The target was a MarR family transcriptional regulator from Rhodovulum sulfidophilum.

Target sequence: MTGGQLEAFARSDLAAAVLMERIVRGAYDTRNSSEIQPLQWSILRYLDGFAEDRCTLTLITSFLGLTHAPVSRAVRTMRDRGLVRQRSHPRDARSAIISLTEAGRSALELDPIRKIALLLGTLPDADRSAIKRALRSIAIELAS

Starting binder sequence: RRRFDADDPLFNKFISLRQQLQRADSSNRREVKRKAREFVRELRRKLEDDDDDDDDDVFFILQNLFFLNDDARR

In silico complex, binder last:
């Protein structure tokens, strides 16, 4: 190696990175043909994963790292489709609490990312630990 | 019942930093970005310690980690 700058990556590492993209993208394409978009899936997962008093539009927006407008539009669309409902926060009338309806909970059972999570759970323990560690390391490096 | 407790100190730090970055102006933007980089280093050290007690909470925060920088890049 004589002083050149590496754009070098092993072909198998590039293939693995492309495979990661294809796995996620393929899951969404198969399960979410015309009904639920990826941002809407992220909102549904958030609502399922946090206590109700943390399920405000402001916290969802901050957690997802997005601006207010796209999240507000997504919530409105999901509300119009009966997937979520909105009510006033008991301690702050300007804060709306977003919650899942029964239809939203049923939709979340078909989340394409949950299928990937189930497959990860079938791996040997050493592989599960290694892939989690690798993903965390990559995420940290990209945020630097 | 919820799997992830939103009262987690790491979650609260992440949210606080995200909101500070959104509110930052020219007088404090450099300092807020420095705090965000220190938070990323804290997460790195925590991951290197291999403590499974916080794995799910750290992993949950990591899914949105790249958004600590300015939103204009989304």
């Amino acid at each position: 190696m004589t002083g050149g700058q590496l754009e070098a990556f092993a072909r198998s590492d590039l293939a693995a990175a492309v495979l990661m993209e294809r796995i996620v993208r393929g899951a969404y394409d198969t399960r979410n043909s015309s009904e639920i978009q990826p941002l809407q899936w992220s909102i549904l997962r958030y609502l399922d994963g946090f206590a109700e008093d943390r399920c405000t539009l402001t916290l969802i927006t901050s957690f997802l790292g997005l601006t207010h407008a796209p999240v507000s539009r997504a919530v409105r669309t999901m509300r119009d489709r009966g997937l979520v409902r909105q009510r006033s926060h008991p301690r702050d009338a300007r804060s709306a609490i977003i919650s899942l309806t029964e239809a939203g909970r049923s939709a979340l059972e078909l989340d394409p990312i949950r299928k990937i999570a189930l497959l990860l759970g079938t791996l040997p323990d050493a592989d599960r630990s290694a892939i989690k560690r690798a993903l965390r390391s990559i995420a940290i490096e990209l945020a630097s | 019942r919820r799997r992830f407790d939103a009262d987690d100190p790491l979650f609260n730090k992440f949210i606080s930093l995200r909101q500070q970055l959104q509110r930052a102006d020219s007088s404090n933007r450099r300092e807020v970005k420095r705090k965000a980089r220190e938070f990323v280093r804290e997460l790195r050290r925590k991951l290197e310690d291999d403590d499974d007690d916080d794995d799910d909470d750290v992993f949950f925060i990591l899914q949105n980690l790249f958004f600590l920088n300015d939103d204009a890049r989304r």

Nothing was measured in the laboratory: every structure and outcome below was computed.

## Variant 1

Changing the binder's Arg18 to Tyr and Asn64 to Ala was likely a setback. In the parent, Arg18 in helix 1 lay against target Ser62 and Gly65, and Asn64 in helix 3 against target Phe63. The variant could not be placed reliably on the target, leaving the cause unclear.

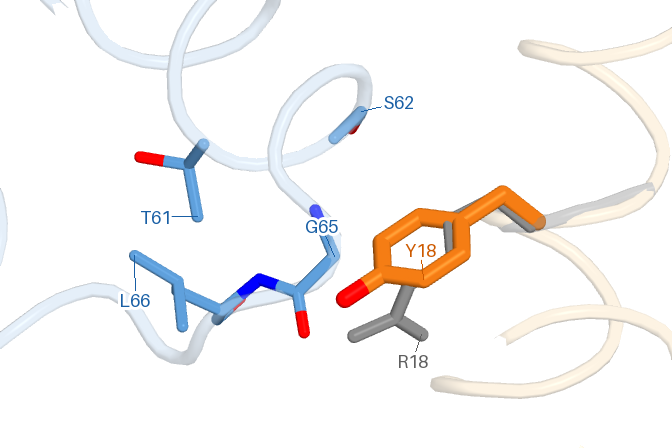
Arg18 to Tyr, overlaid on the parent's pose near target Ser62 and Gly65, with the old side chain gray, the new orange and target residues blue. These views use one predicted model apiece and draw its polar contacts as dashes; the discussion ignores those that don't recur across predictions.

## Variant 2

After Arg3 to Glu, the predicted affinity was about the same. In the binder's N-terminal loop, arginine had grazed target Gly49, whereas glutamate rested on target Phe50 and Ala51. Charge appeared to matter little here, and the parent was retained.

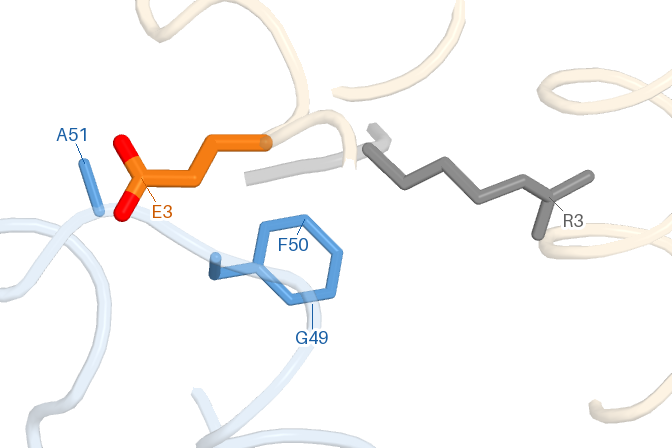
Arg3 to Glu beside target Gly49, Phe50 and Ala51.

## Variant 3

Phe11 to Tyr with Ile15 to Leu had an unfavorable computed effect on binding. Both original helix 1 residues touched target Phe63, with Phe11 also reaching Phe50 and Ile15 reaching Ser62. No reliable complex emerged, suggesting that this largely hydrophobic patch resisted the added hydroxyl, the shifted branch or both.

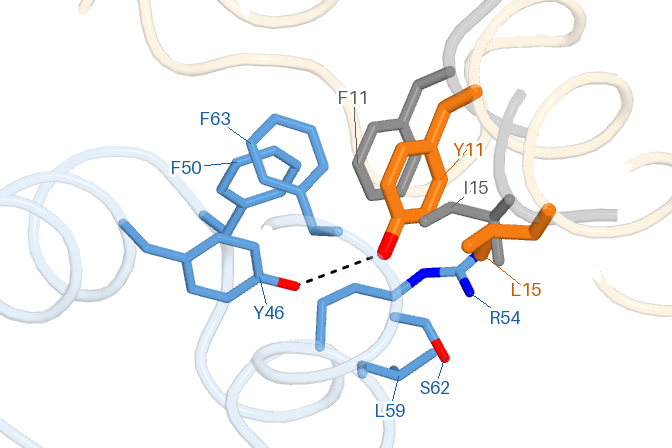
Phe11 to Tyr and Ile15 to Leu near target Phe50, Ser62 and Phe63.

## Variant 4

Upon changing Phe4 to Tyr and Phe59 to Asp, the complex was predicted to form far more readily. Tyr4 kept its loop against target Phe50 and added a backbone hydrogen bond to target Gly49. In helix 3, Phe59 had leaned on target Lys132, Leu135 and Arg136; Asp59 instead formed a salt bridge with Arg136. An acid plausibly suited that basic surface better, although neither change was tested alone. This variant became the parent.

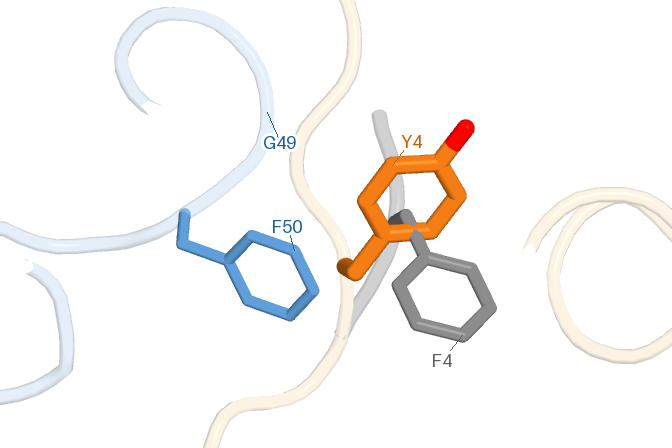
Phe4 to Tyr beside target Gly49 and Phe50.

## Variant 5

Phe11 to Leu with Arg73 to Gln was expected to leave binding essentially unchanged. Leu11 lost target Arg54 but still covered Phe50 and Phe63, so an aromatic ring seemed dispensable. Near the binder's C-terminus, Gln73 merely brushed target Thr67, where arginine had made no lasting contact. Neither change was kept.

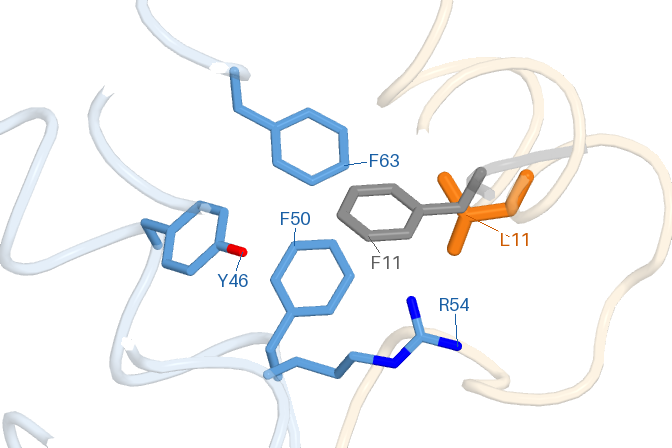
Phe11 to Leu near target Phe50, Arg54 and Phe63.

## Variant 6

Modelled binding after Phe11 to Gln and Asn12 to Trp was much weaker. Polar Gln11 scarcely reached target Phe50 and Phe63, while Trp12 gave up asparagine's hydrogen bond to target Arg54 and found no replacement. Either loss could have loosened helix 1.

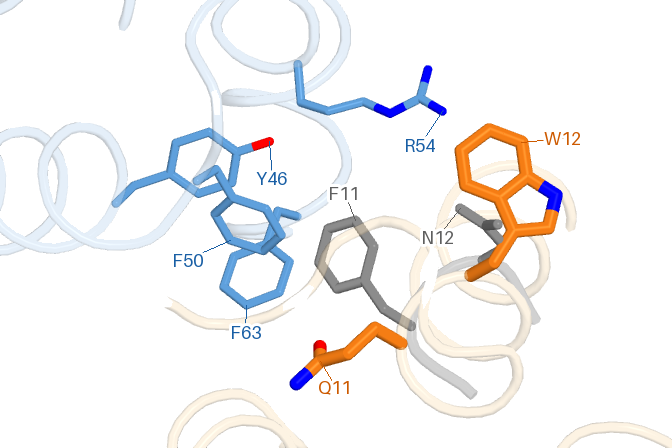
Phe11 to Gln and Asn12 to Trp near target Phe50, Arg54 and Phe63.

## Variant 7

Leu62 to Glu with Arg73 to Gln was likely a major setback. The parent's Leu62, in helix 3, sat against target Arg136 and Ile140; the variant had no dependable binding position. Because Gln73 had been tolerated in variant 5, placing a charge against Ile140 was the more probable cause.

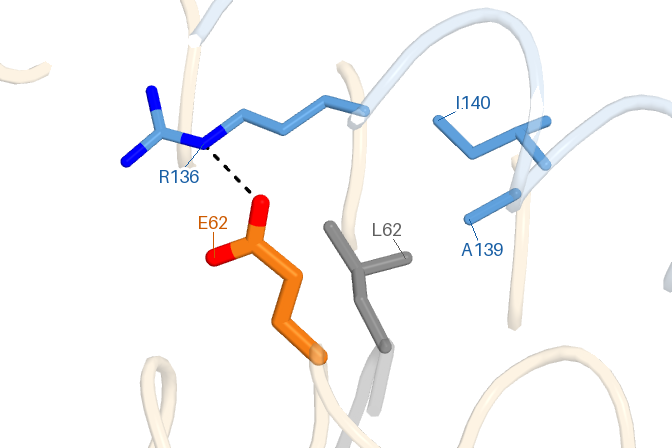
Leu62 to Glu near target Arg136, Ala139 and Ile140.

## Variant 8

After Arg18 to Met, the predicted affinity was higher. Arginine had hydrogen-bonded to the backbone of target Ser62 and Phe63, which methionine only grazed. Meanwhile, binder Asn64 gained a hydrogen bond to the Phe63 backbone, and binder Phe67 reached target Leu64. The smaller, neutral side chain may have let helix 3 settle closer. This variant became the parent.

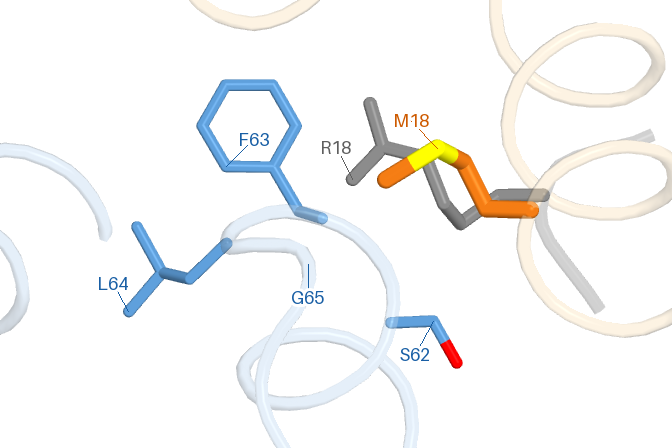
Arg18 to Met beside target Ser62, Phe63 and Gly65.

## Variant 9

Asn64 to Val had a strongly unfavorable computed effect on binding, and no trustworthy complex was obtained. Valine could not reproduce the side-chain hydrogen bond to the backbone of target Phe63, and its β-branched shape is less suited to helices. Either could explain the result.

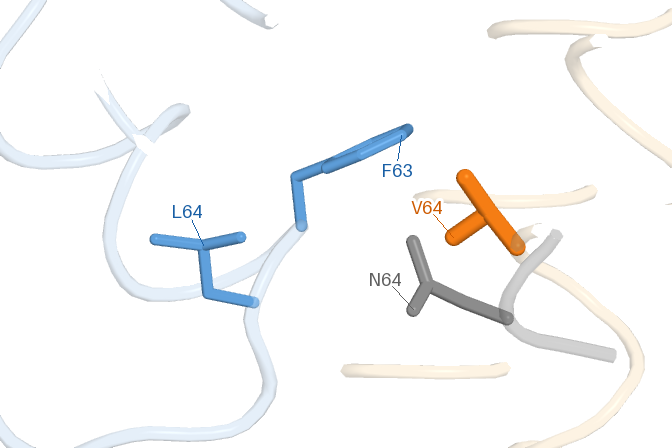
Asn64 to Val beside target Phe63 and Leu64.

## Variant 10

With Asp53 to Pro and Asn69 to Lys, the complex was predicted to form more readily. In the acidic loop before helix 3, Pro53 traded aspartate's bonds to target Arg136 for packing against target Ser129, Lys132 and Arg133. Binder Asp51 gained a salt bridge to Arg133, perhaps because proline stiffened the loop. At the end of helix 3, Lys69 hydrogen-bonded to the backbone of target Ser144, where asparagine had bonded to that of Leu142. The contributions could not be separated, and both changes entered the parent.

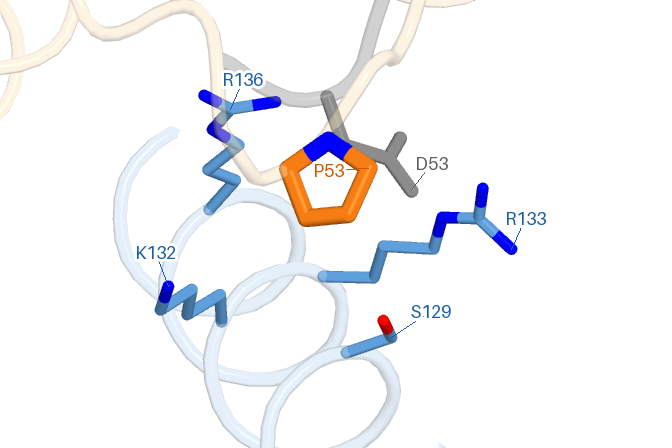
Asp53 to Pro near target Ser129, Lys132, Arg133 and Arg136.

## Variant 11

Leu21 to His with Leu47 to Ile was expected to weaken binding greatly. Position 21 in helix 1 had no lasting target contact with either residue. In helix 2, Ile47 kept target Arg136 but lost Ile140, and binder Asp51 lost its salt bridge to target Arg133. Poorer packing was one explanation, though histidine might also have disturbed the binder's fold.

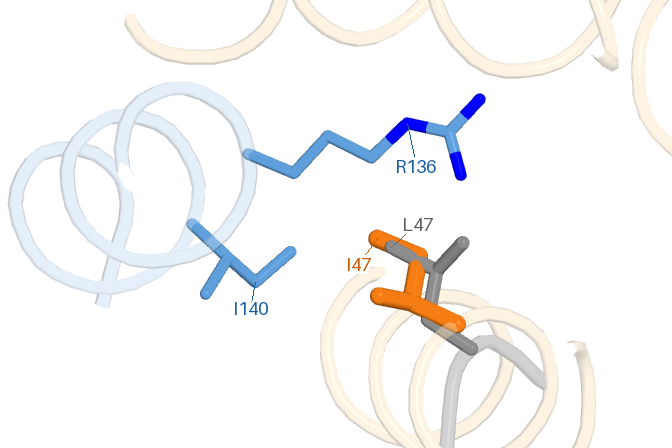
Leu47 to Ile near target Arg136 and Ile140.

## Variant 12

Modelled binding after Arg3 to Pro and Ile15 to Phe was much weaker. Pro3 shifted from target Gly49 to Phe50 and Ala51, much as the tolerated glutamate had. Phe15 reached target Tyr46, Phe50, Leu59 and Phe63, but binder Phe11 and Asn64 lost their packing and hydrogen bond, respectively, to Phe63. The larger ring may have crowded them out.

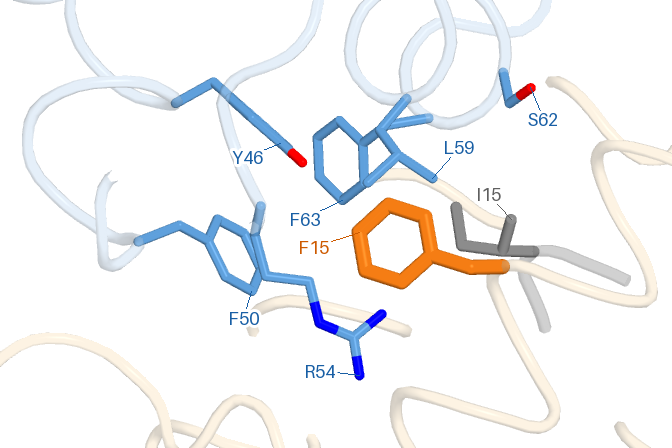
Ile15 to Phe among target Tyr46, Phe50, Leu59 and Phe63.

## Variant 13

Leu21 to His with Phe67 to Asn was likely a setback. His21 again stayed clear of the target. In helix 3, Asn67 lost phenylalanine's contact with target Leu64 and hydrogen-bonded to the target's Phe63 backbone, while binder Asn64 lost its own bond there. Hydrophobic packing thus seemed to be sacrificed for a bond that had merely moved.

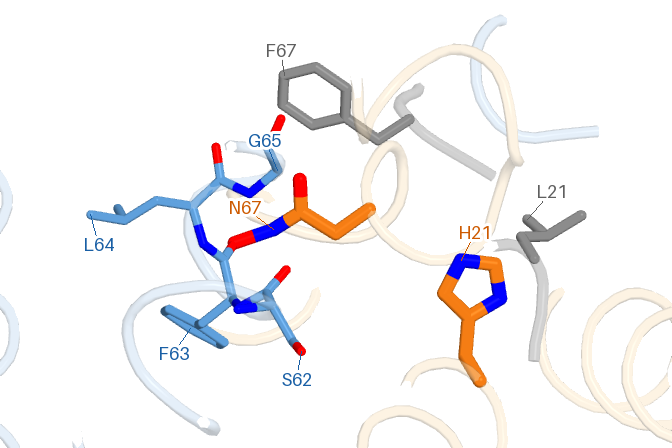
Phe67 to Asn and Leu21 to His, shown with target Phe63, Leu64 and Gly65.

## Variant 14

After Ile15 to Phe alone, the predicted affinity was far lower. The ring again spread across target Tyr46, Phe50, Leu59 and Phe63, and the same binder Phe11 and Asn64 interactions disappeared. This change was therefore sufficient to account for variant 12: a broader reach apparently did not compensate for displacing neighbors.

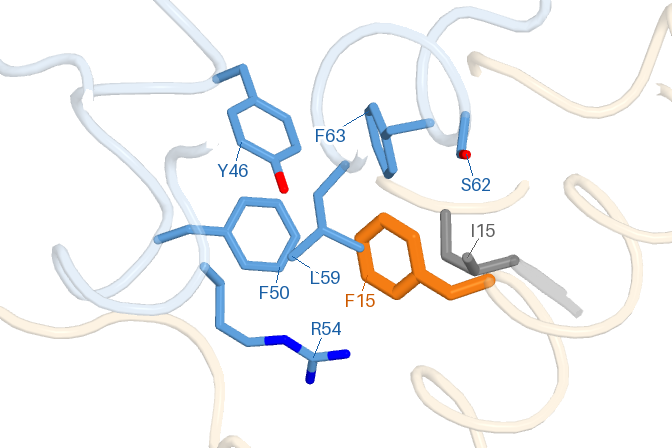
Ile15 to Phe near target Tyr46, Phe50, Ser62 and Phe63.

## Variant 15

Ile15 to Phe with Leu21 to His had a strongly unfavorable computed effect on binding. Phe15 repeated its disruption around target Phe63, and His21 remained off the interface. Since Phe15 was damaging by itself, little could be inferred about histidine.

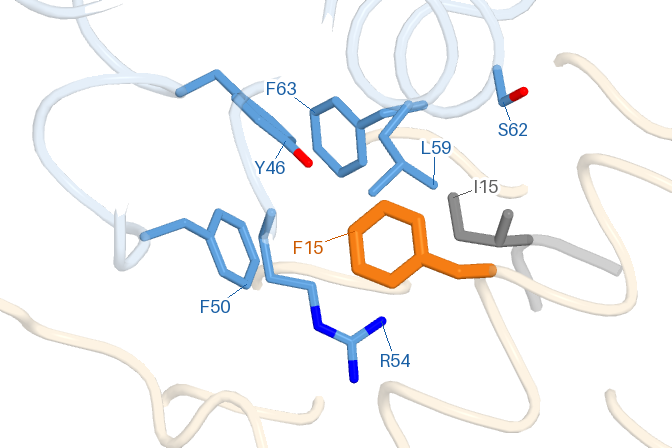
Ile15 to Phe beside target Phe50, Leu59 and Phe63.

## Variant 16

Upon changing Arg2 to Tyr and Phe66 to Leu, the complex was predicted to form about as readily. Loop residue 2 exchanged packing on target Ala51 for a glancing contact with Gly49. In helix 3, Leu66 only skimmed target Leu142, where phenylalanine had rested. Both original contacts seemed peripheral, and the parent was retained.

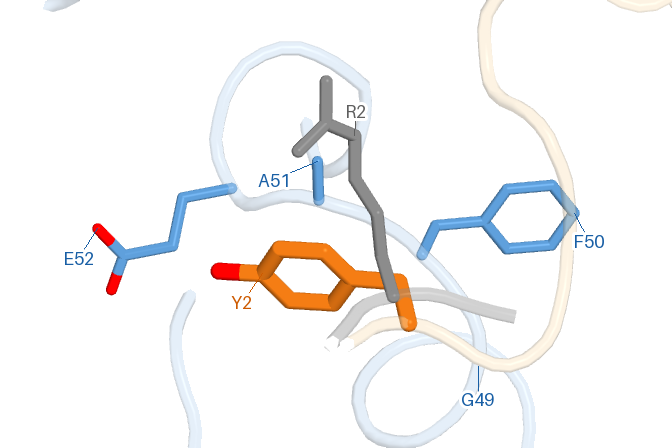
Arg2 to Tyr near target Gly49, Phe50 and Ala51.

## Variant 17

Phe11 to Ile with Gln63 to Ile was expected to weaken binding sharply. Ile11 held target Phe50 but, unlike the earlier leucine, missed target Phe63. In helix 3, Ile63 also lost glutamine's contact with that ring. Both β-branched replacements probably lacked the necessary reach, though their separate costs were unknown.

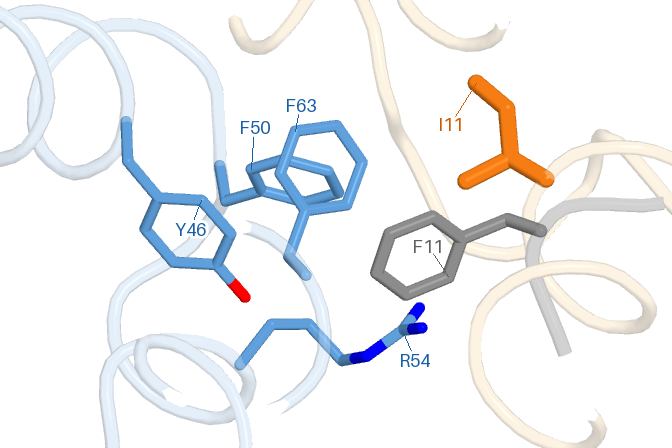
Phe11 to Ile near target Phe50 and Phe63.

## Variant 18

Modelled binding after Leu62 to Tyr and Lys69 to Arg was much weaker. Tyr62 still touched target Arg136 and Ile140, but Arg69 lost the hydrogen bond to target Ser144. Binder Asp51 and Asp52 also released target Arg133 and Arg136, respectively. Tyrosine's bulk may have displaced this loop, but neither change was isolated.

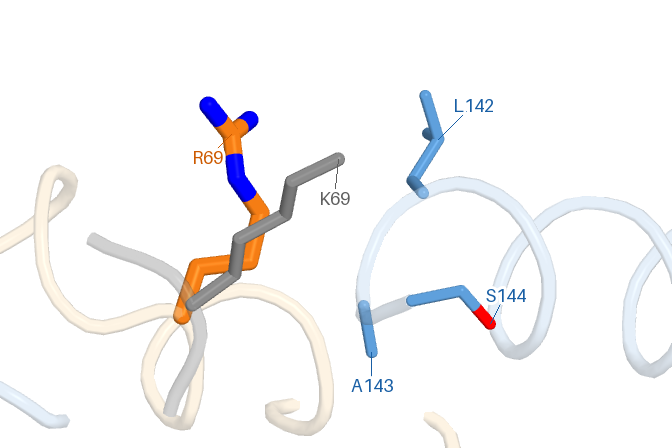
Lys69 to Arg beside target Leu142, Ala143 and Ser144.

## Variant 19

Arg3 to Val with Lys69 to Tyr was likely a setback. Val3 loosened the contact with target Gly49. Like arginine, Tyr69 lay on target Leu142 and Ala143 without bonding to Ser144. Given the earlier tolerance at position 3, losing lysine was the likelier cause.

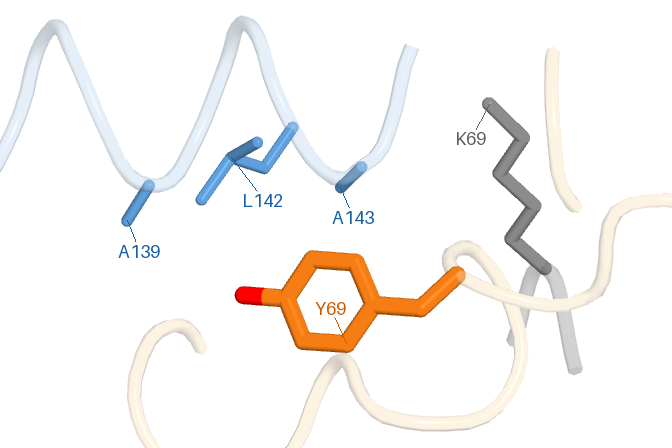
Lys69 to Tyr near target Leu142 and Ala143, with the parent overlaid on the variant's pose.

## The resulting design

Variant 10 was the best overall, with a confidently modelled interface and predicted binding far stronger than at the start. It carried Phe4 to Tyr, Arg18 to Met, Asp53 to Pro, Phe59 to Asp and Asn69 to Lys.

Final binder sequence: RRRYDADDPLFNKFISLMQQLQRADSSNRREVKRKAREFVRELRRKLEDDDDPDDDDVDFILQNLFFLKDDARR

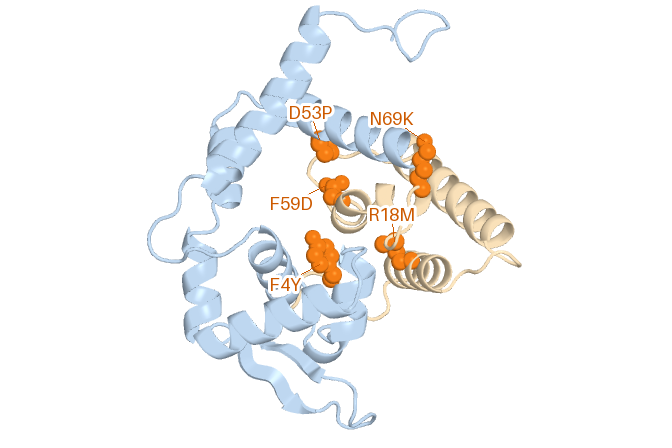
The final complex, with the target pale blue, the binder pale orange and side chains differing from the start as orange spheres.

Around target Phe50 and Phe63, the predictions favored closely fitted hydrophobic residues: Phe or Leu at binder position 11 and Ile at 15. Nearby, they preferred binder Met18 to arginine, and retained binder Asn12 for target Arg54, Asn64 for the target's Phe63 backbone and Phe67 for target Leu64. Binder Tyr4 secured the edge at target Gly49, while positions 2, 3, 66 and 73 appeared more permissive.

On the target's C-terminal helix, the predictions favored binder leucines at 47 and 62 against Ile140. The basic patch of target Lys132, Arg133 and Arg136 was best matched by binder Asp59 and an acidic loop containing Pro53, and target Ser144 by binder Lys69. They argued against Phe at binder position 15 and Val at 64 and, less certainly because the changes were paired, against polar residues at 11 or 67 and charge or extra bulk at 62.